Mutating a minibinder against sigma-70

The target is RNA polymerase subunit sigma-70 from Bacillaceae, possibly a single domain of it.

Target sequence: MFTERDVKKAIKGNKKAFAMIMEAEKAKIYRLAYLYVKNENDAVEIVQETVYKAFVSIHTLKNPSYLYAWLKKIAINSALDFIARQKKVTPIHAEIIEAMEAKEVAVESRLDLFHAIDQLDEKYKTIIILKYYEDLPNRDIAEILECPEGTVKSSLHRALHVLRKILREDCVNE

Starting binder sequence: MSKKKEPKFFKSLIKDLIKQAIKDKNFTPIQRKFLKKLLKKSEKPGFDFFEGELKLLFAVLKGKSLSFKDFKKFF

Structure prediction before any mutation:
């Protein structure tokens, strides 16, 4: 849809090139936003906020080849800001849960895991989503969360530990 | 395209849960051996979890006992 030359033009302020890039990336941004808010209207609002933030800051993108990672960072931060501002709900994986209810293999085990994820504190749930659903390396997660990479590693380790505790406690209480 | 992302998410998360759980001294020797063998199996290209394996894995992660008979079924 667009080339590296188009990205260079957008960095220099070309509004037509910027609009072309955003139109090409819009569906990916929407899908990512929807994972966080599970609401079409809220996801659209996050996409609009992401496009605005990208417009005012694309001139800071030093390497055109990093456009997607840079844009994903803005989109994730916009989604997290929206959640903190508007809903105060733990991110829900409704799209994933609905797919599991379509009678996929090992549904019971998968549901147990996602219910345990839903019980995580917001910071742990966020790091699980970034690491495993978005498949981001720890360096990129550190940049998005504005913390040291060592903090990402320790938070991920603790998130997994808490997740296992939740799985054990739910079983005992039944 | 999105269907592929969901299986990868689940598989990757479970592998890291197993890796961490292997270090947990609360598991019995047979439970730990099961976790180690399952992890090794999961490292192979094209691996996917069978329903029986997942059920047994989550039973172990939830602290339920693992019989030698159940262990032999899978290894």
């Amino acid at each position: 849809m667009f080339t590296e030359r188009d990205v260079k033009k957008a960095i220099k302020g070309n509004k037509k090139a910027f609009a072309m890039i955003m139109e090409a990336e819009k569906a990916k941004i929407y899908r990512l936003a929807y994972l966080y808010v599970k609401n079409e209207n809220d996801a659209v609002e996050i996409v609009q906020e992401t496009v605005y933030k990208a417009f005012v800051s694309i001139h800071t993108l030093k390497n055109p080849s990093y456009l997607y990672a840079w844009l994903k960072k803005i989109a994730i931060n916009s989604a997290l800001d929206f959640i903190a501002r508007q809903k105060k709900v733990t991110p829900i994986h409704a799209e994933i849960i609905e797919a599991m209810e379509a009678k996929e293999v090992a549904v019971e085990s998968r549901l147990d895991l996602f219910h345990a994820i839903d019980q995580l504190d917001e910071k742990y749930k966020t790091i699980i989503i970034l690491k495993y659903y978005e498949d981001l390396p720890n360096r990129d997660i550190a940049e998005i969360l504005e913390c040291p990479e060592g903090t990402v590693k320790s938070s991920l380790h603790r998130a997994l530990h808490v997740l296992r505790k939740i799985l054990r406690e739910d079983c005992v209480n039944e | 395209m999105s269907k592929k992302k969901e299986p990868k998410f689940f598989k990757s998360l479970i592998k890291d849960l197993i890796k961490q759980a292997i270090k947990d001294k609360n598991f019995t020797p047979i439970q730990r051996k099961f976790l180690k063998k399952l992890l090794k199996k999961s490292e192979k290209p094209g691996f996917d979890f069978f329903e029986g394996e997942l059920k047994l894995l989550f039973a172990v992660l939830k602290g339920k006992s693992l019989s030698f008979k159940d262990f032999k079924k899978f290894f």

All structures and binding outcomes here are computed, not measured.

Q: How is binding expected to change when the binder's glutamate 6 goes to asparagine and leucine 13 to glutamine?

A: It is likely much weaker than for the template, the best design so far and here the starting one. No reliable pose emerges. Leu13 sits in the binder's first helix against the target's Leu113, Ile117, Ile128, Tyr132 and Leu163, a greasy pocket that probably suits a polar amide poorly, though either mutation could contribute.

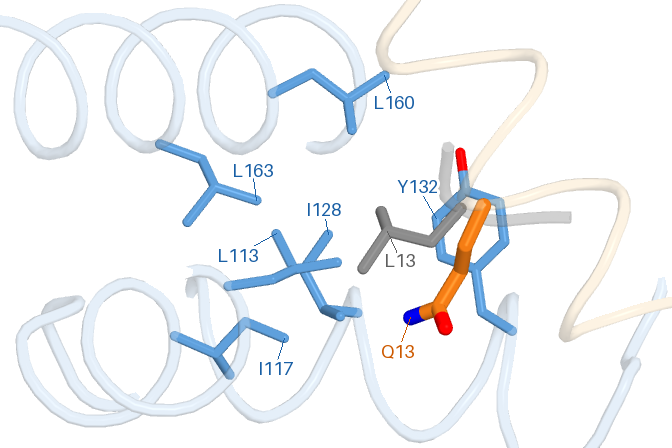
Leucine 13 to glutamine, overlaid on the template pose, with the old side chain gray, the new one orange and target residues including Leu113, Ile117 and Ile128 blue. The close-ups each come from a single predicted structure, whose polar contacts are dashed; the text goes by what most predictions agree on, which may be fewer bonds.

Q: Does mutating leucine 17 to glutamate and phenylalanine 58 to isoleucine make the complex less stable?

A: Yes, predicted stability falls sharply, and the binder cannot be placed with confidence. Its Leu17 normally rests on target Leu160, Leu163 and Arg164, and Phe58, in the third helix, on target Ser109, Leu113 and Leu167. Burying a charge while removing a ring plausibly disrupts both patches.

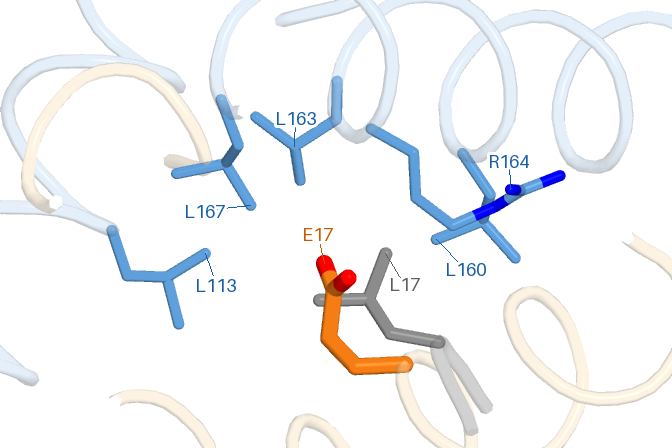
Leucine 17 to glutamate, overlaid on the template pose near target Leu160, Leu163 and Arg164.

Q: Is binding gained or reduced with glutamate 6 to arginine and aspartate 16 to threonine?

A: Predicted binding is greatly reduced, with no dependable pose. Arginine might seem a better neighbor for target Glu104 than the binder's Glu6 is. However, binder Asp16 hydrogen-bonds to target Tyr132, and threonine may be unable to replace it.

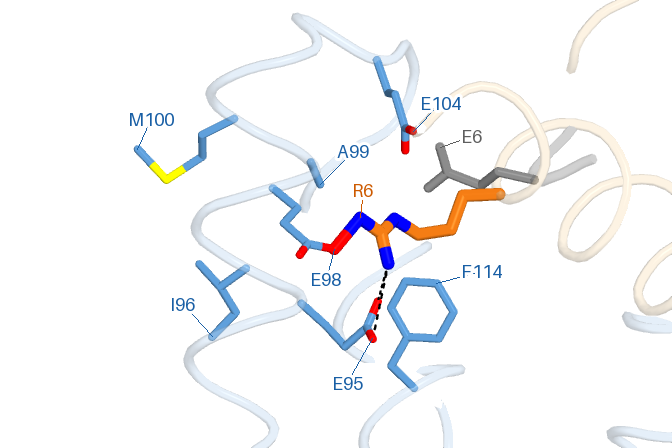
Glutamate 6 to arginine, with target residues including Ile96 and Glu104.

Q: What is the expected effect of phenylalanine 10 to threonine with phenylalanine 58 to tyrosine?

A: Binding is likely impaired. In the first helix, Thr10 retains contact with target Arg110 and Leu113 and adds a hydrogen bond to the arginine. Binder Tyr58 bonds to the backbone of target Ser109 but leaves Leu113. The new polar contacts may not repay the lost hydrophobic packing.

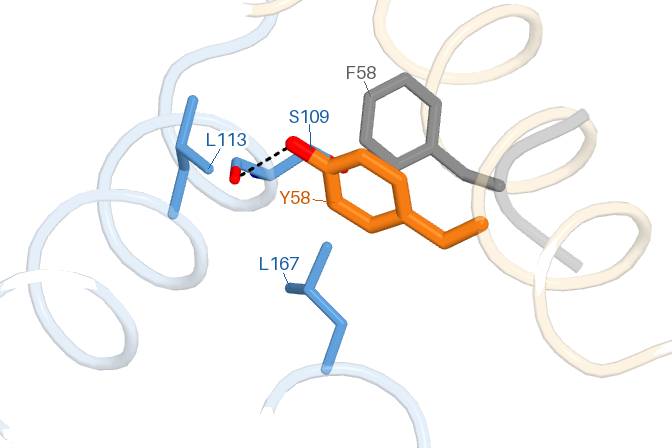
Phenylalanine 58 to tyrosine beside target Ser109, Leu113 and Leu167.

Q: Do lysine 8 to proline and lysine 62 to aspartate destabilize the association?

A: Yes, it is predicted to be far less stable. Both lysines give up salt bridges, Lys8 with target Asp135 and Lys62 with target Asp112, and the new Asp62 lies against target Arg168 instead. Proline may also disturb the first helix, whose Lys5 loses its bridge to target Glu134.

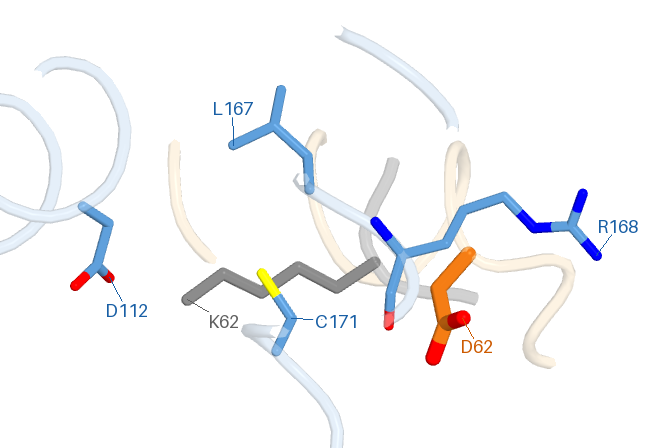
Lysine 62 to aspartate among target Asp112, Leu167, Arg168 and Cys171.

Q: Does binding rise or fall with phenylalanine 58 to methionine and leucine 61 to valine?

A: Modelled binding falls. The binder's Val61 picks up target Leu167, but Met58 misses target Leu113, just as tyrosine does. This suggests that phenylalanine fits the patch particularly well, although no step changes it alone.

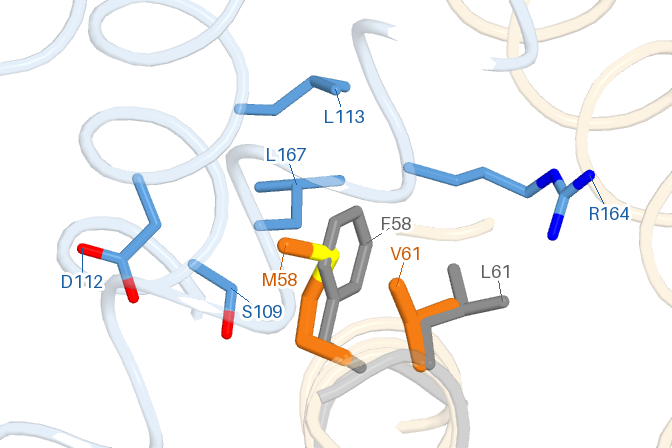
Phenylalanine 58 to methionine and leucine 61 to valine near target Ser109, Leu113 and Leu167.

Q: How does lysine 8 to valine plus glutamine 20 to lysine compare with the template?

A: Binding is likely to be severely impaired. The first helix's Gln20 hydrogen-bonds to target Arg164 and the backbones of His157 and His161, whereas lysine bonds only to His157. An amide both donates and accepts hydrogen bonds while lysine only donates, which may matter here. Valine also forfeits the bridge to target Asp135.

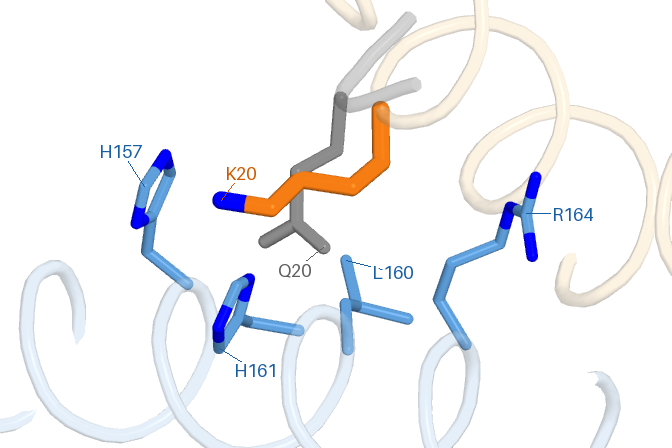
Glutamine 20 to lysine facing target His157, Leu160, His161 and Arg164.

Q: Is the complex less stable with aspartate 24 to asparagine and phenylalanine 27 to tryptophan?

A: Yes, computed stability drops. Both positions lie in a binder loop. Neutral Asn24 cannot keep aspartate's salt bridge to target Arg164, and Trp27, replacing an already peripheral ring, finds no lasting contact. The missing charge is a plausible cause.

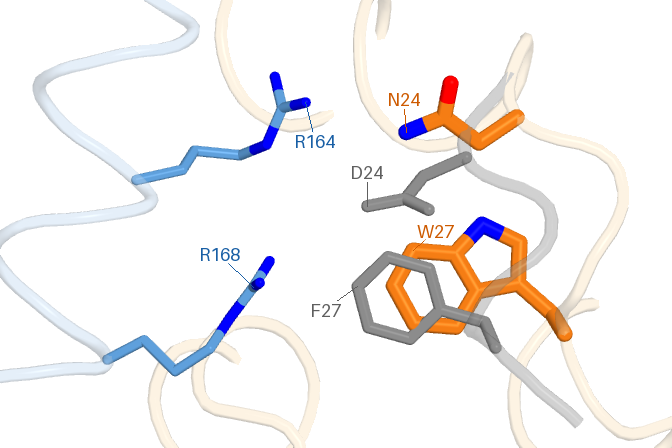
Aspartate 24 to asparagine and phenylalanine 27 to tryptophan, with target Arg164 and Arg168.

Q: Is binding gained or lost with phenylalanine 10 to tryptophan and alanine 21 to tyrosine?

A: Predicted binding is reduced. The binder's Trp10 trades target Arg110 for Phe114, and its Tyr21 adds hydrogen bonds to target Leu160 and His161. Meanwhile, binder Phe9 and Leu13 both lose target Ile128, so the bulkier rings may keep the helix from seating closely.

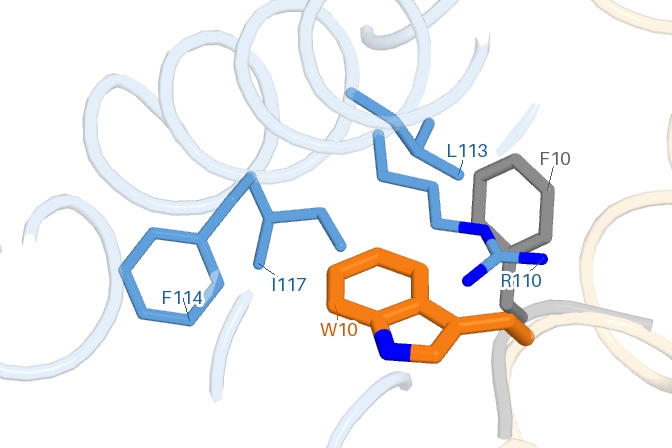
Phenylalanine 10 to tryptophan beside target Arg110, Leu113, Phe114 and Ile117.

Q: What should we expect from phenylalanine 9 to leucine and leucine 13 to glutamate?

A: Binding is likely far weaker, and the pose is too uncertain to read. In the template, binder Phe9 spans target Phe114, Ile117, Ile128, Tyr132 and Tyr133, sharing a hydrophobic surface with binder Leu13. Shrinking one side chain and charging the other probably undermines this anchor.

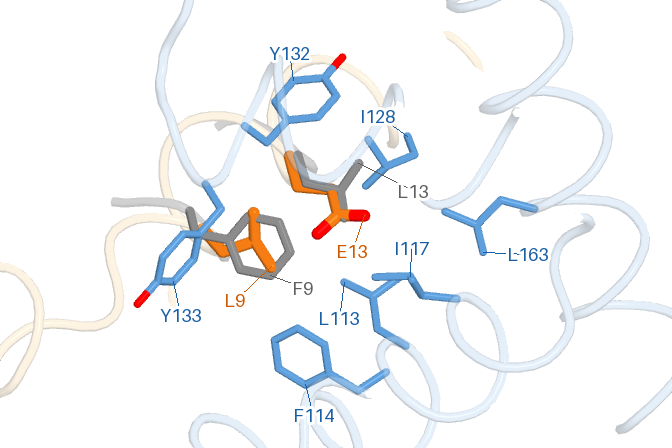
Phenylalanine 9 to leucine and leucine 13 to glutamate, overlaid on the template pose near target Ile117, Ile128 and Tyr132.

Q: Do isoleucine 14 to asparagine and lysine 62 to tyrosine loosen the association?

A: Yes, the predicted loss is large, and no trustworthy pose remains. Binder Ile14 ordinarily covers target Leu113, a job that likely suits polar asparagine badly. Tyrosine, in turn, lacks the charge that pairs binder Lys62 with target Asp112.

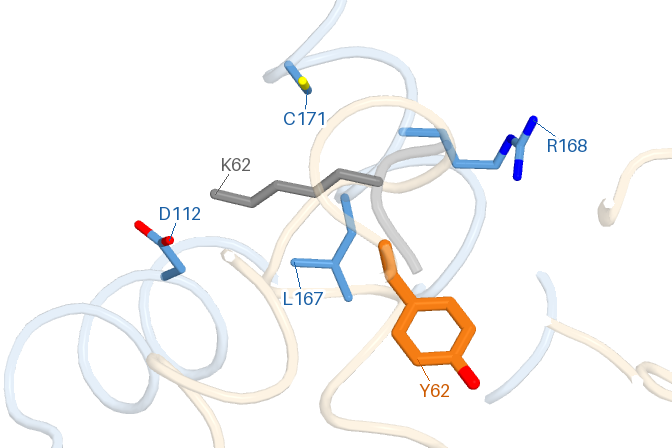
Lysine 62 to tyrosine, overlaid on the template pose near target Asp112 and Cys171.

Q: Is binding strengthened or weakened by phenylalanine 10 to leucine and leucine 17 to isoleucine?

A: It is predicted to weaken, and the pose shifts. Binder Leu10 keeps target Arg110 and Leu113 and adds Phe114, but binder Ile17 holds only target Arg164, losing Leu160 and Leu163. Isoleucine branches closer to the backbone than leucine, so shape may count as well as greasiness.

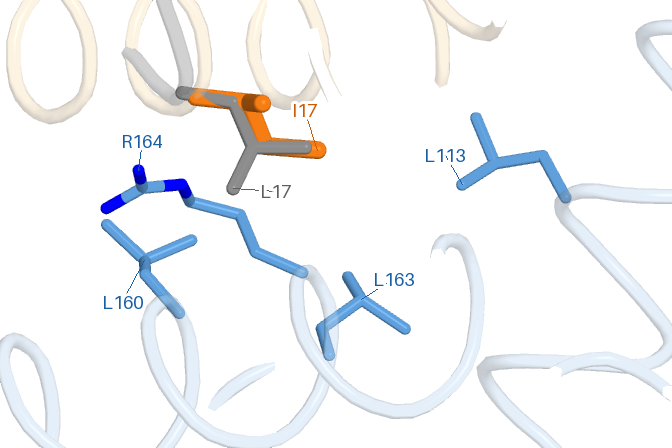
Leucine 17 to isoleucine near target Leu160, Leu163 and Arg164, with the old binder overlaid on the new pose.

Q: How is the binder expected to fare with phenylalanine 9 to asparagine and glutamine 20 to methionine?

A: It likely binds much more poorly. In a shifted pose, its Asn9 abandons the hydrophobic cluster for hydrogen bonds to target Asp135 and the Tyr132 backbone. Binder Met20 still lies against target His157, Leu160 and His161, but without glutamine's hydrogen bonds. Each site appears to receive the chemistry better suited to the other.

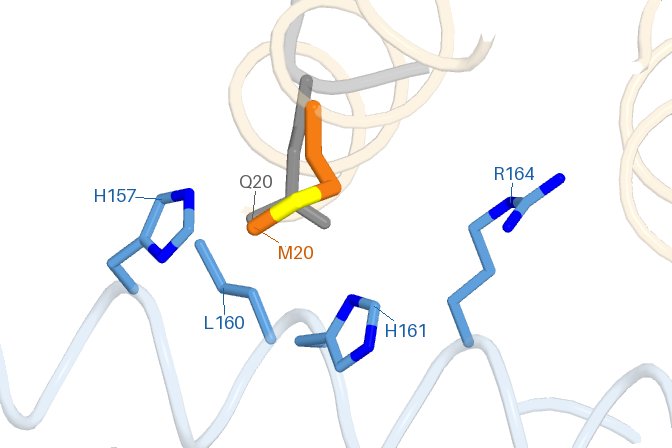
Glutamine 20 to methionine facing target His157, Leu160, His161 and Arg164.

Q: Does mutating serine 12 to alanine and valine 60 to isoleucine make the complex less stable?

A: No, it is predicted to become more stable, and both mutations enter the template. The contacts do not explain why: Ala12 touches target Tyr132 less than serine does, and Ile60 only grazes target Arg168, where valine has no regular partner. Both new residues favor helices more than the old ones, which could steady the binder.

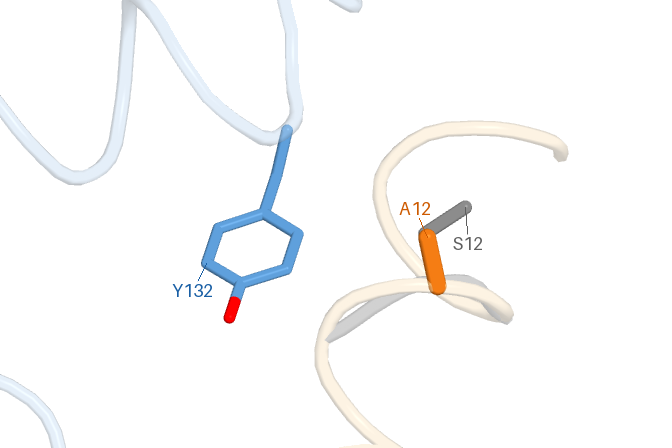
Serine 12 to alanine beside target Tyr132.

Q: Is binding gained or reduced with proline 7 to glutamate and phenylalanine 50 to threonine?

A: A gain is predicted, and this pair also joins the template. Neither old residue contacts the target consistently. Now Glu7, in the first helix, forms a salt bridge with target Arg110, while Thr50, in a loop, just brushes target Val105. The bridge may help, but the two mutations are not tested separately.

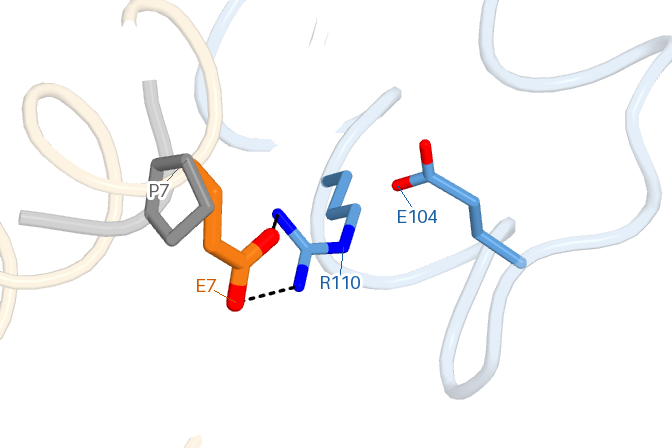
Proline 7 to glutamate, with target Glu104 and Arg110.

Q: What is the expected outcome of methionine 1 to proline and lysine 3 to proline?

A: Binding is likely comparable, so the template stays. Binder Met1 makes a backbone hydrogen bond to target Glu95 and binder Lys3 skims target Glu104, while neither proline holds a contact. This tip of the binder seems to contribute little.

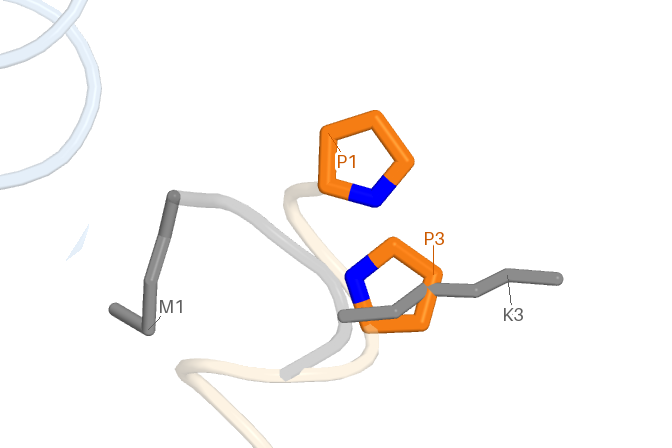
Methionine 1 to proline and lysine 3 to proline, with the old binder overlaid on the new pose.

The best design therefore carries proline 7 to glutamate, serine 12 to alanine, phenylalanine 50 to threonine and valine 60 to isoleucine. It is predicted to bind better than the start, with a confidently modelled interface.

Final sequence: MSKKKEEKFFKALIKDLIKQAIKDKNFTPIQRKFLKKLLKKSEKPGFDFTEGELKLLFAILKGKSLSFKDFKKFF

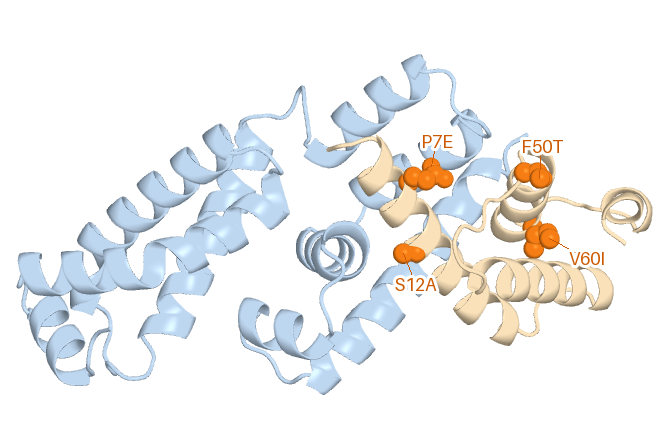
The final complex, with the target pale blue, the binder pale orange and side chains that differ from the start as orange spheres.

Because the mutations come in pairs, the preferences of single positions are inferences. The predictions favor a hydrophobic stripe on the binder's first helix, made of Phe9, Phe10, Leu13, Ile14 and Leu17, over the target surface around Leu113, Ile117, Ile128, Tyr132 and Leu160. Binder Phe58 extends that cover to target Leu167.

Around the stripe, they favor matched polar groups: binder Asp16 for target Tyr132, and an amide at position 20 for target His157, His161 and Arg164. Acids at binder positions 7 and 24 meet target Arg110 and Arg164, and a positive charge at 62 meets target Asp112. Helix-friendly residues appear welcome at positions 12 and 60.

The predictions argue against putting polar or charged residues in the stripe, changing the size or branching of its side chains, and removing the polar partners around it. The gains come from positions at the edge of the interface, with the hydrophobic center left intact.